Minibinder variants against an SRPBCC family protein

The starting design was a 66-residue helical minibinder that sat with its first helix, third helix and C-terminal tail against an SRPBCC family protein from Actinomycetota. Structures and binding outcomes alike were computed, with nothing measured experimentally.

Target sequence: MEIRSTLDSSCSAEVMRSWVNDLGLYPQWLSIVPRAEVVAAEGDDRAWAVELRAKVGPLARSKKLRMERVADTPDHVRFERRETDARDHSSWVLDAEIEPVDSGCRLTMILRYGGAFGGGLVERLLRDEIETSKQKLRTLVESTSPTP

Starting design: NREIFDAFLAYLRQNLRPDSTPEDVFAITRRFIRENGYSERESRVVMMFHAEFLELFLGPDSEPEQ

A model of the two together, with the target as the first chain:
């Protein structure tokens, strides 16, 4: 299952990258990630303990994932689920593609999920949350620098 | 099927409780089908969405929000 969303902003590509290459900042704008805390990772790579939240009406559920940043370049950031236990886990991959344009930049976010059921419900719930969250991200990147 | 999916999601949002069980969700789903007079084919589509919902929200990998 893949969800793709594009956001145009007047901020520079460098500013956009500073907001999207740190999962710890995602809780400030992305409603499906209410919490993301840095955890110790092997070597230079950074990892986060991430809480994913899905809600339909009053029913809310959360899931905890360990996500590692596996790419961080001027035009591409990627996070992948990498657990430290021996169990099989469904895959989660998040890509952020950043393109400079005349009036700022274009961010394309691509979320891939490999659950037991792939279908319209999961995709629709996540897409709705992401579309709502895009406006919040735009506001943040156009008005403030990321907080540490 | 997009219209059915959107209607089902809206119905779930209005009828779920924080303590809804799989049996409660099944009952809500059957009521949704009955109230809309869906054909057998349409009902199977709704039941597929229902199964996906149970897996996402009430499956072994989900936990109540803390």
């Amino acid at each position: 299952m893949e969800i793709r969303s594009t956001l145009d902003s007047s901020c520079s590509a460098e500013v956009m990258r500073s907001w999207v290459n740190d999962l710890g900042l995602y809780p400030q704008w992305l409603s499906i990630v209410p919490r993301a805390e840095v955890v110790a990772a092997e070597g230079d790579d950074r990892a986060w303990a991430v809480e994913l939240r899905a809600k339909v009406g009053p029913l809310a559920r959360s899931k905890k994932l360990r996500m590692e940043r596996v790419a961080d370049t001027p035009d591409h950031v990627r996070f992948e689920r990498r657990e430290t236990d021996a169990r099989d886990h469904s895959s989660w991959v998040l890509d952020a593609e950043i393109e400079p344009v005349d009036s700022g930049c274009r961010l394309t976010m691509i979320l891939r999920y490999g659950g037991a059921f792939g279908g319209g419900l999961v995709e629709r719930l996540l897409r709705d949350e992401i579309e709502t969250s895009k406006q919040k991200l735009r506001t943040l990147v156009e008005s403030t620098s990321p907080t540490p | 099927n997009r219209e059915i999916f959107d209607a089902f999601l809206a119905y779930l949002r209005q009828n779920l409780r924080p303590d809804s069980t799989p049996e409660d969700v099944f009952a809500i789903t059957r009521r949704f089908i009955r109230e809309n007079g869906y054909s057998e084919r349409e009902s199977r589509v709704v039941m597929m969405f229902h199964a996906e919902f149970l897996e996402l929200f009430l499956g072994p990998d989900s936990e109540p929000e803390q």

The binder's Leu9, Leu16, Phe53 and Phe57 covered a nonpolar patch formed by target Val56 and Leu59 in the strands and target Leu121 and Leu125 in a helix. Binder Glu52 met the beginning of that helix, and the tail ran along a target strand. Each variant was made from, and compared with, the best design so far, called the incumbent.

The first variant put asparagine in place of binder Arg17 and tryptophan in place of Phe53. The loop arginine had only grazed target Pro58 and Leu59, while the phenylalanine, in the third helix, had rested on target Val56, Leu59 and Leu121. The pair was predicted to bind worse and was dropped. No reliable pose emerged. The larger indole may have crowded the patch, though it was never tried alone.

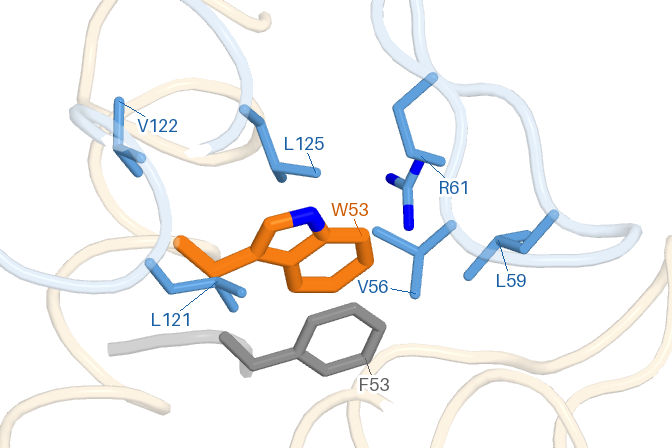
Tryptophan in place of binder Phe53 near target Val56, Leu59 and Leu121, with the old side chain gray, the new one orange and target residues blue. In every panel, a dashed line is a polar contact in that particular model; some don't hold up in repeat predictions, and the text doesn't count them.

Glutamate in place of Gln66 altered the binder's terminal residue, which had no lasting contact with the target. Predicted binding was about the same, and the incumbent stayed. The glutamate found no steady partner either, and a new salt bridge between binder Arg13 and target Asp128 brought no evident benefit.

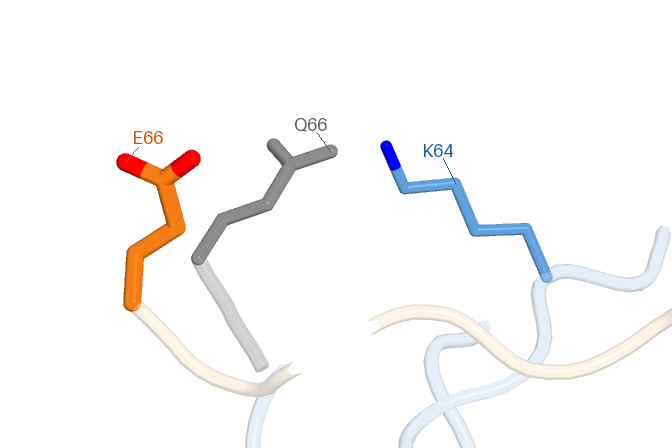
Glutamate in place of binder Gln66, with target Lys64.

In the binder's first helix, methionine went in place of Leu9, which had touched target Val56, Leu121 and Leu125. This variant was predicted to bind about as well as the incumbent and was not kept. Methionine retained only target Val56, and binder Asp6 lost its salt bridge. Binder Phe5 and Phe49 picked up target Leu125 and Leu121, respectively, so neighbours may have compensated.

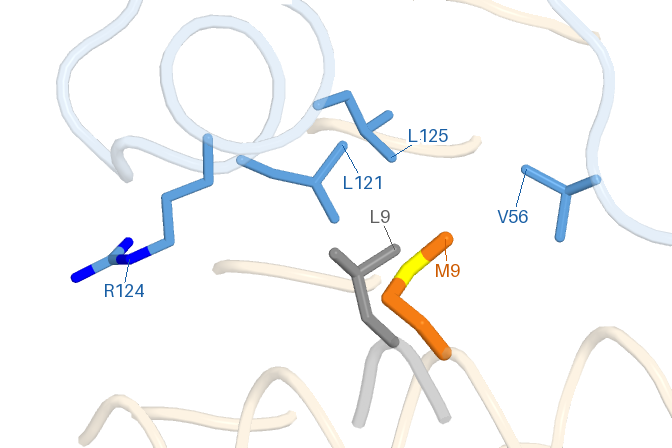
Methionine in place of binder Leu9, with target Val56, Leu121 and Leu125.

Aspartate in place of binder Arg13 came with leucine in place of Glu52. From the first helix, the arginine had leaned on target Val56 and Gly57. From the third, the glutamate had hydrogen-bonded to the backbone of target Gly119, Gly120, Leu121 and Val122. The variant was predicted to bind worse and was discarded, with no dependable pose to inspect. A carboxylate suits the exposed backbone NH groups at the start of a helix, and leucine cannot accept their hydrogen bonds. That loss was a plausible cause, although the charge reversal at position 13 could also have mattered.

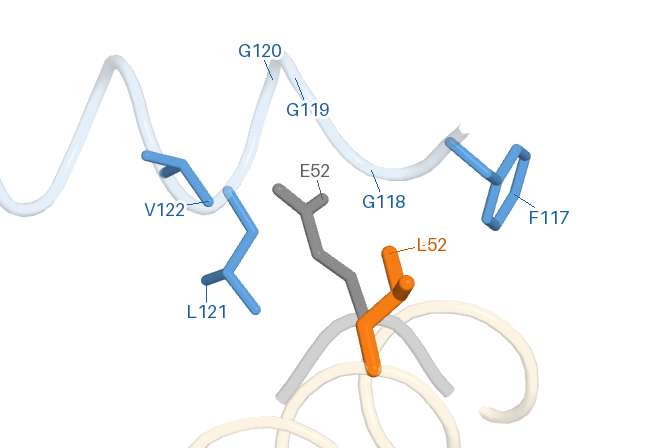
Leucine in place of binder Glu52, beside the target stretch from Phe117 to Val122.

The next variant carried tyrosine in place of binder Arg13 and valine in place of Phe53. Both old residues had touched target Val56, and the ring had also reached target Leu59 and Leu121. Predicted binding worsened, so neither swap was retained. The binder's placement was uncertain. Valine may have left the patch underfilled, and it is a poor helix former, but its effect could not be separated from the tyrosine's.

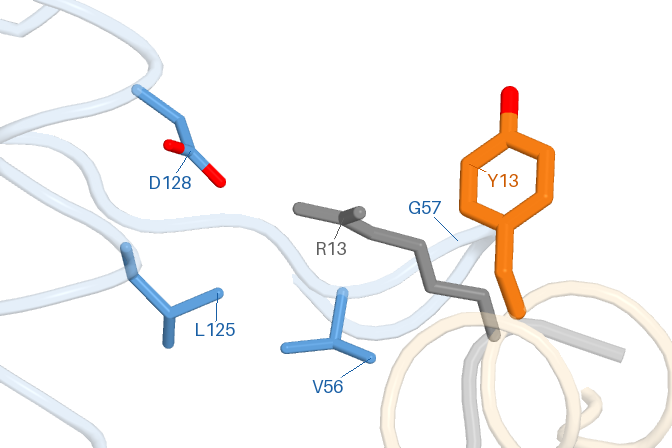
Tyrosine in place of binder Arg13, with target Val56, Gly57, Leu125 and Asp128.

Valine in place of binder Leu56 shortened a third-helix side chain that lay against target Val122. The prediction hardly moved, and leucine stayed. The valine still reached target Val122, which may explain the tolerance. Elsewhere, binder Glu65 came near the like-charged target Glu51.

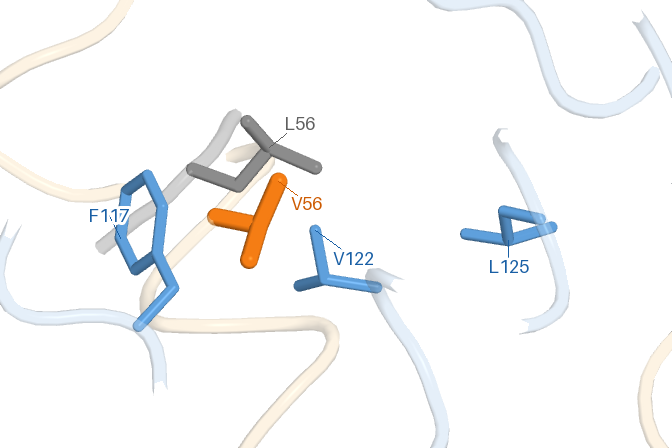
Valine in place of binder Leu56, with target Phe117, Val122 and Leu125.

Proline was then tried in place of binder Phe57, a third-helix residue nestled among target Ala54, Lys55, Val56, Leu59, Arg61 and Leu125. The result was predicted to bind worse and was set aside. It could not be placed with confidence. Proline removed a ring spanning the target's strands and helix and may also have distorted the binder's backbone, so either effect could have been responsible.

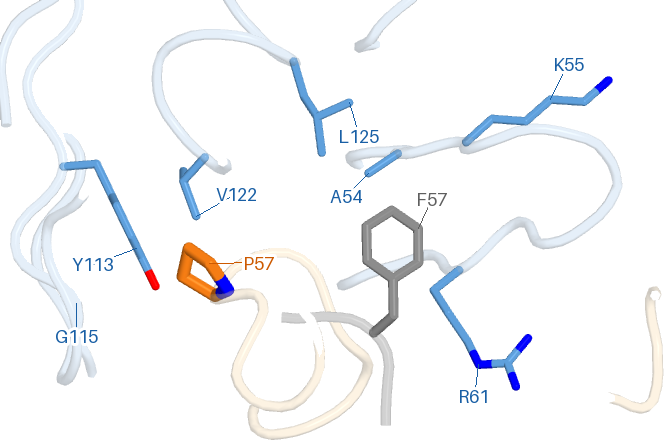
Proline in place of binder Phe57, laid onto the earlier design's pose, with target Ala54, Lys55, Arg61 and Leu125.

Asparagine in place of binder Asp6 neutralized a first-helix residue that had formed a salt bridge with target Arg124. Modelled binding was essentially unchanged, and the incumbent stood. Asparagine hydrogen-bonded to the same arginine, suggesting that a neutral polar partner was enough there.

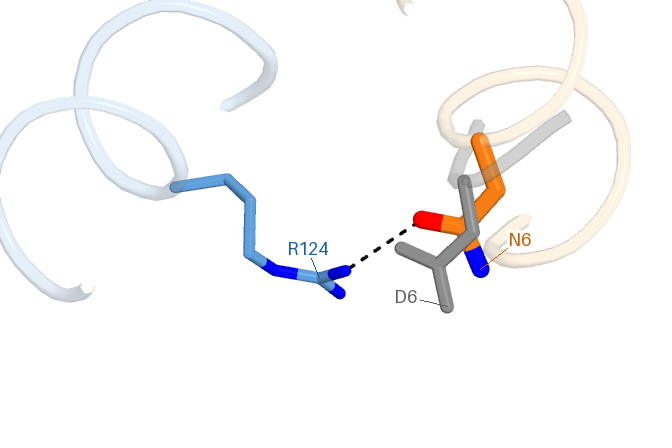
Asparagine in place of binder Asp6, with target Arg124.

Another variant combined valine in place of binder Leu16 with tyrosine in place of Phe57. The loop leucine had covered target Val56, Pro58 and Leu59, next to the phenylalanine's site. Together the swaps were predicted to bind worse, and both were dropped. Without a trustworthy pose, the cause stayed open. Valine might have fallen short of the target loop, or the tyrosine hydroxyl might have been buried without a partner.

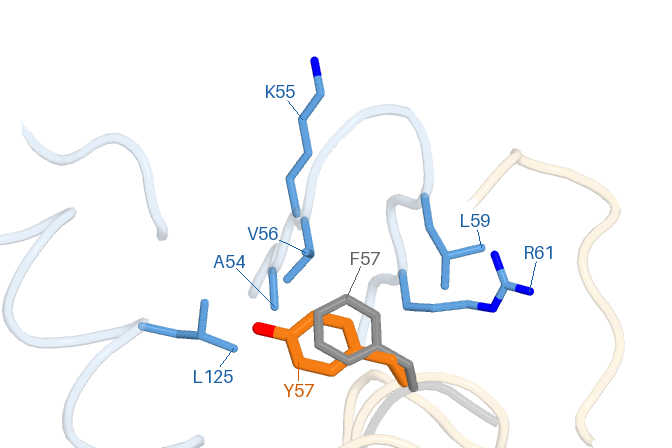
Tyrosine in place of binder Phe57, laid onto the earlier design's pose, with target Ala54, Val56, Leu59 and Leu125.

Tyrosine in place of binder Glu55 put a ring where the third helix touched target Phe117. It was predicted to bind much like the incumbent and was not adopted. Tyrosine lay against the same target residue, so this contact apparently gained little from being aromatic.

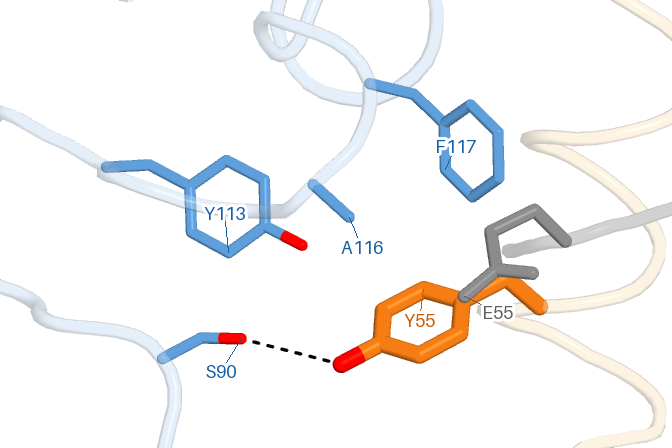
Tyrosine in place of binder Glu55, with target Ser90, Tyr113 and Phe117.

Phenylalanine in place of binder Leu16 was paired with serine in place of Phe57, changing residues that had shared target Val56 and Leu59. The prediction was for worse binding, and the incumbent remained. No convincing pose was found. Small, polar serine probably could not replace the ring's packing, though the bulkier loop residue may have contributed. Each variant lacking binder Phe57 had fared worse, consistent with a snug nonpolar site.

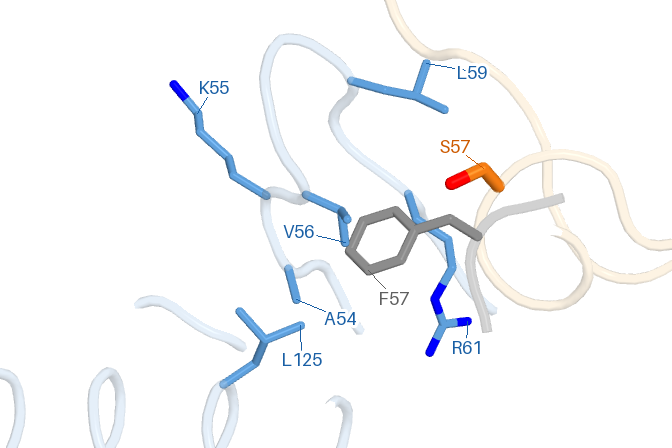
Serine in place of binder Phe57, with target Ala54, Val56, Leu59 and Arg61.

Isoleucine went in place of binder Arg17, at the fringe of target Pro58 and Leu59. With predicted binding about level, the swap was left behind. Isoleucine brushed those residues just as lightly. This tolerance hinted that tryptophan had been the costlier swap in the first variant, without proving asparagine harmless.

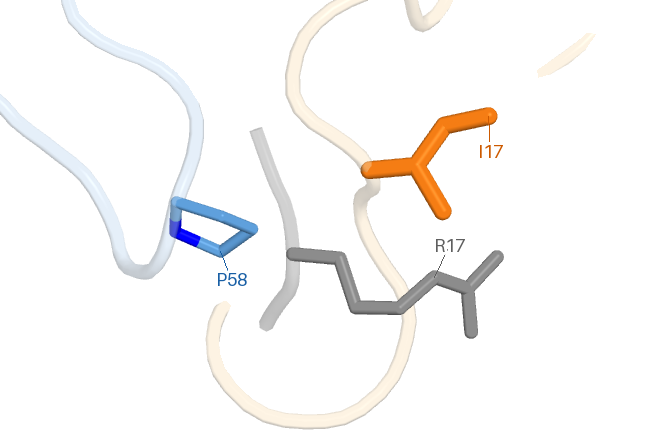
Isoleucine in place of binder Arg17, with target Pro58.

In the binder's tail, glutamate in place of Asp61 accompanied valine in place of Glu65. The aspartate had scarcely reached target Ser62 and Lys63, while the old glutamate had made a salt bridge with target Arg53 and a backbone hydrogen bond with target Ala60. This variant was predicted to bind better and became the incumbent. Binder Glu61 formed salt bridges with target Lys63 and Arg81 and a hydrogen bond with target His89. Binder Val65 gave up the polar links but lay against target Arg53, Ala60, Arg61 and Ser62. The acid's longer reach, the valine's packing or both could have produced the gain.

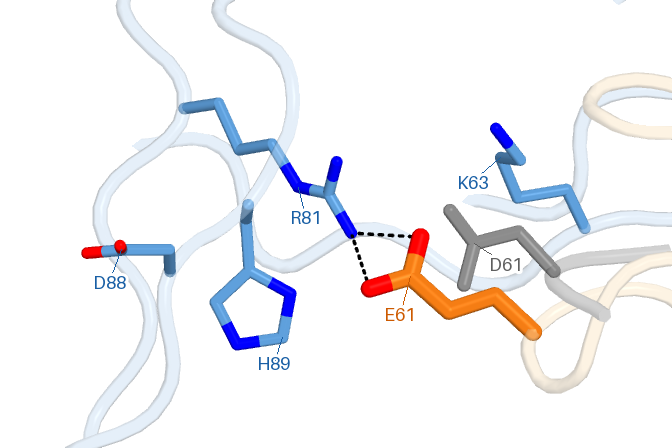
Glutamate in place of binder Asp61, with target Lys63, Arg81 and His89.

On that background came leucine in place of binder Phe5 and aspartate in place of Glu55. The first-helix ring had touched target Gly120, Leu121 and Arg124, and the glutamate had touched target Phe117. Computed binding stayed about the same, so the pair was not carried forward. Leucine kept target Leu121 and Arg124, whereas the shorter aspartate had no persistent contact. The swaps may each have been neutral, or their effects may have cancelled.

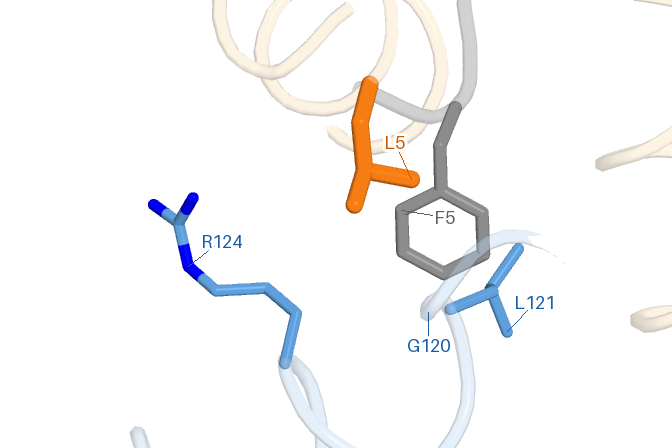
Leucine in place of binder Phe5, with target Gly120, Leu121 and Arg124.

Phenylalanine in place of binder Leu56 was tried with arginine in place of Glu63. The leucine had touched only target Val122, and the tail glutamate had paired backbone to backbone with target Ser62. Predicted to bind far better, this variant took over as incumbent. Binder Phe56 kept target Val122, extended to target Lys63, Trp92 and Tyr113, and made a backbone hydrogen bond to that lysine. Binder Arg63 preserved the backbone pairing, while binder Glu61 lost its salt bridge to target Lys63 and its bond to target His89. The ring plausibly filled an aromatic recess beyond the reach of leucine or valine, but no variant separated its share from the arginine's.

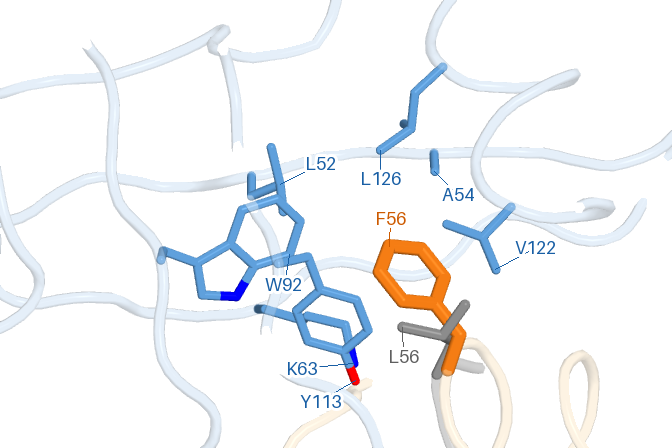
Phenylalanine in place of binder Leu56, with target Lys63, Trp92, Tyr113 and Val122.

Leucine in place of binder Phe5 was then tried alone, in an incumbent where the ring touched only target Gly120. The variant was predicted to bind better, and the swap was kept. Leucine settled against target Leu121 and Arg124, and binder Phe8 and Phe49 also gained contact with that target leucine. The smaller side chain may have let its neighbours close in. Its earlier level result could have reflected either the accompanying aspartate or the different background.

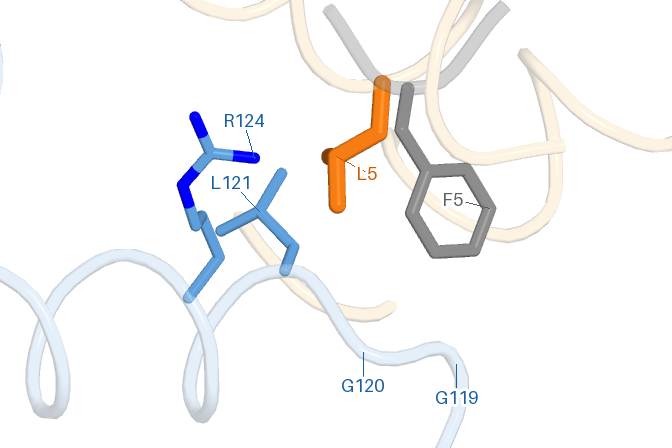
Leucine in place of binder Phe5, with target Gly119, Gly120, Leu121 and Arg124.

That variant was the best overall and was predicted to bind far better than the start. It differed from the starting binder by Leu5, Phe56, Glu61, Arg63 and Val65, and its interface was modelled with confidence.

Final design: NREILDAFLAYLRQNLRPDSTPEDVFAITRRFIRENGYSERESRVVMMFHAEFLEFFLGPESRPVQ

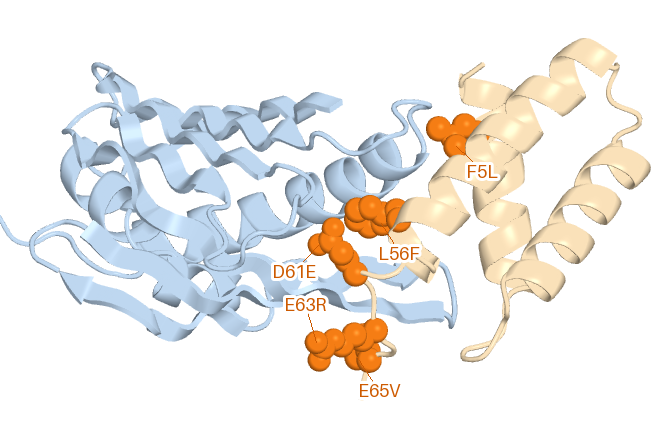
The whole final complex, with the target pale blue, the binder pale orange and side chains that differ from the start as orange spheres.

The predictions favored a binder that covered target Val56, Leu59, Leu121 and Leu125 with nonpolar side chains, centred on binder Phe53 and Phe57 and flanked by leucines at positions 5, 9 and 16. The best designs also held binder Glu52 against the backbone at the start of the target helix and set an aromatic ring at binder position 56 against target Trp92 and Tyr113. Their tails offered a long acid to target Arg81, backbone pairing to target Ser62 and a valine to the neighbouring strand surface. Most of these preferences came from paired swaps and remained inferences. Binder positions 6, 9, 17, 55 and 66 tolerated the single swaps tried, without predicted gain. The changes to avoid were replacing binder Phe57 and, less certainly, resizing Phe53 or making Glu52 nonpolar.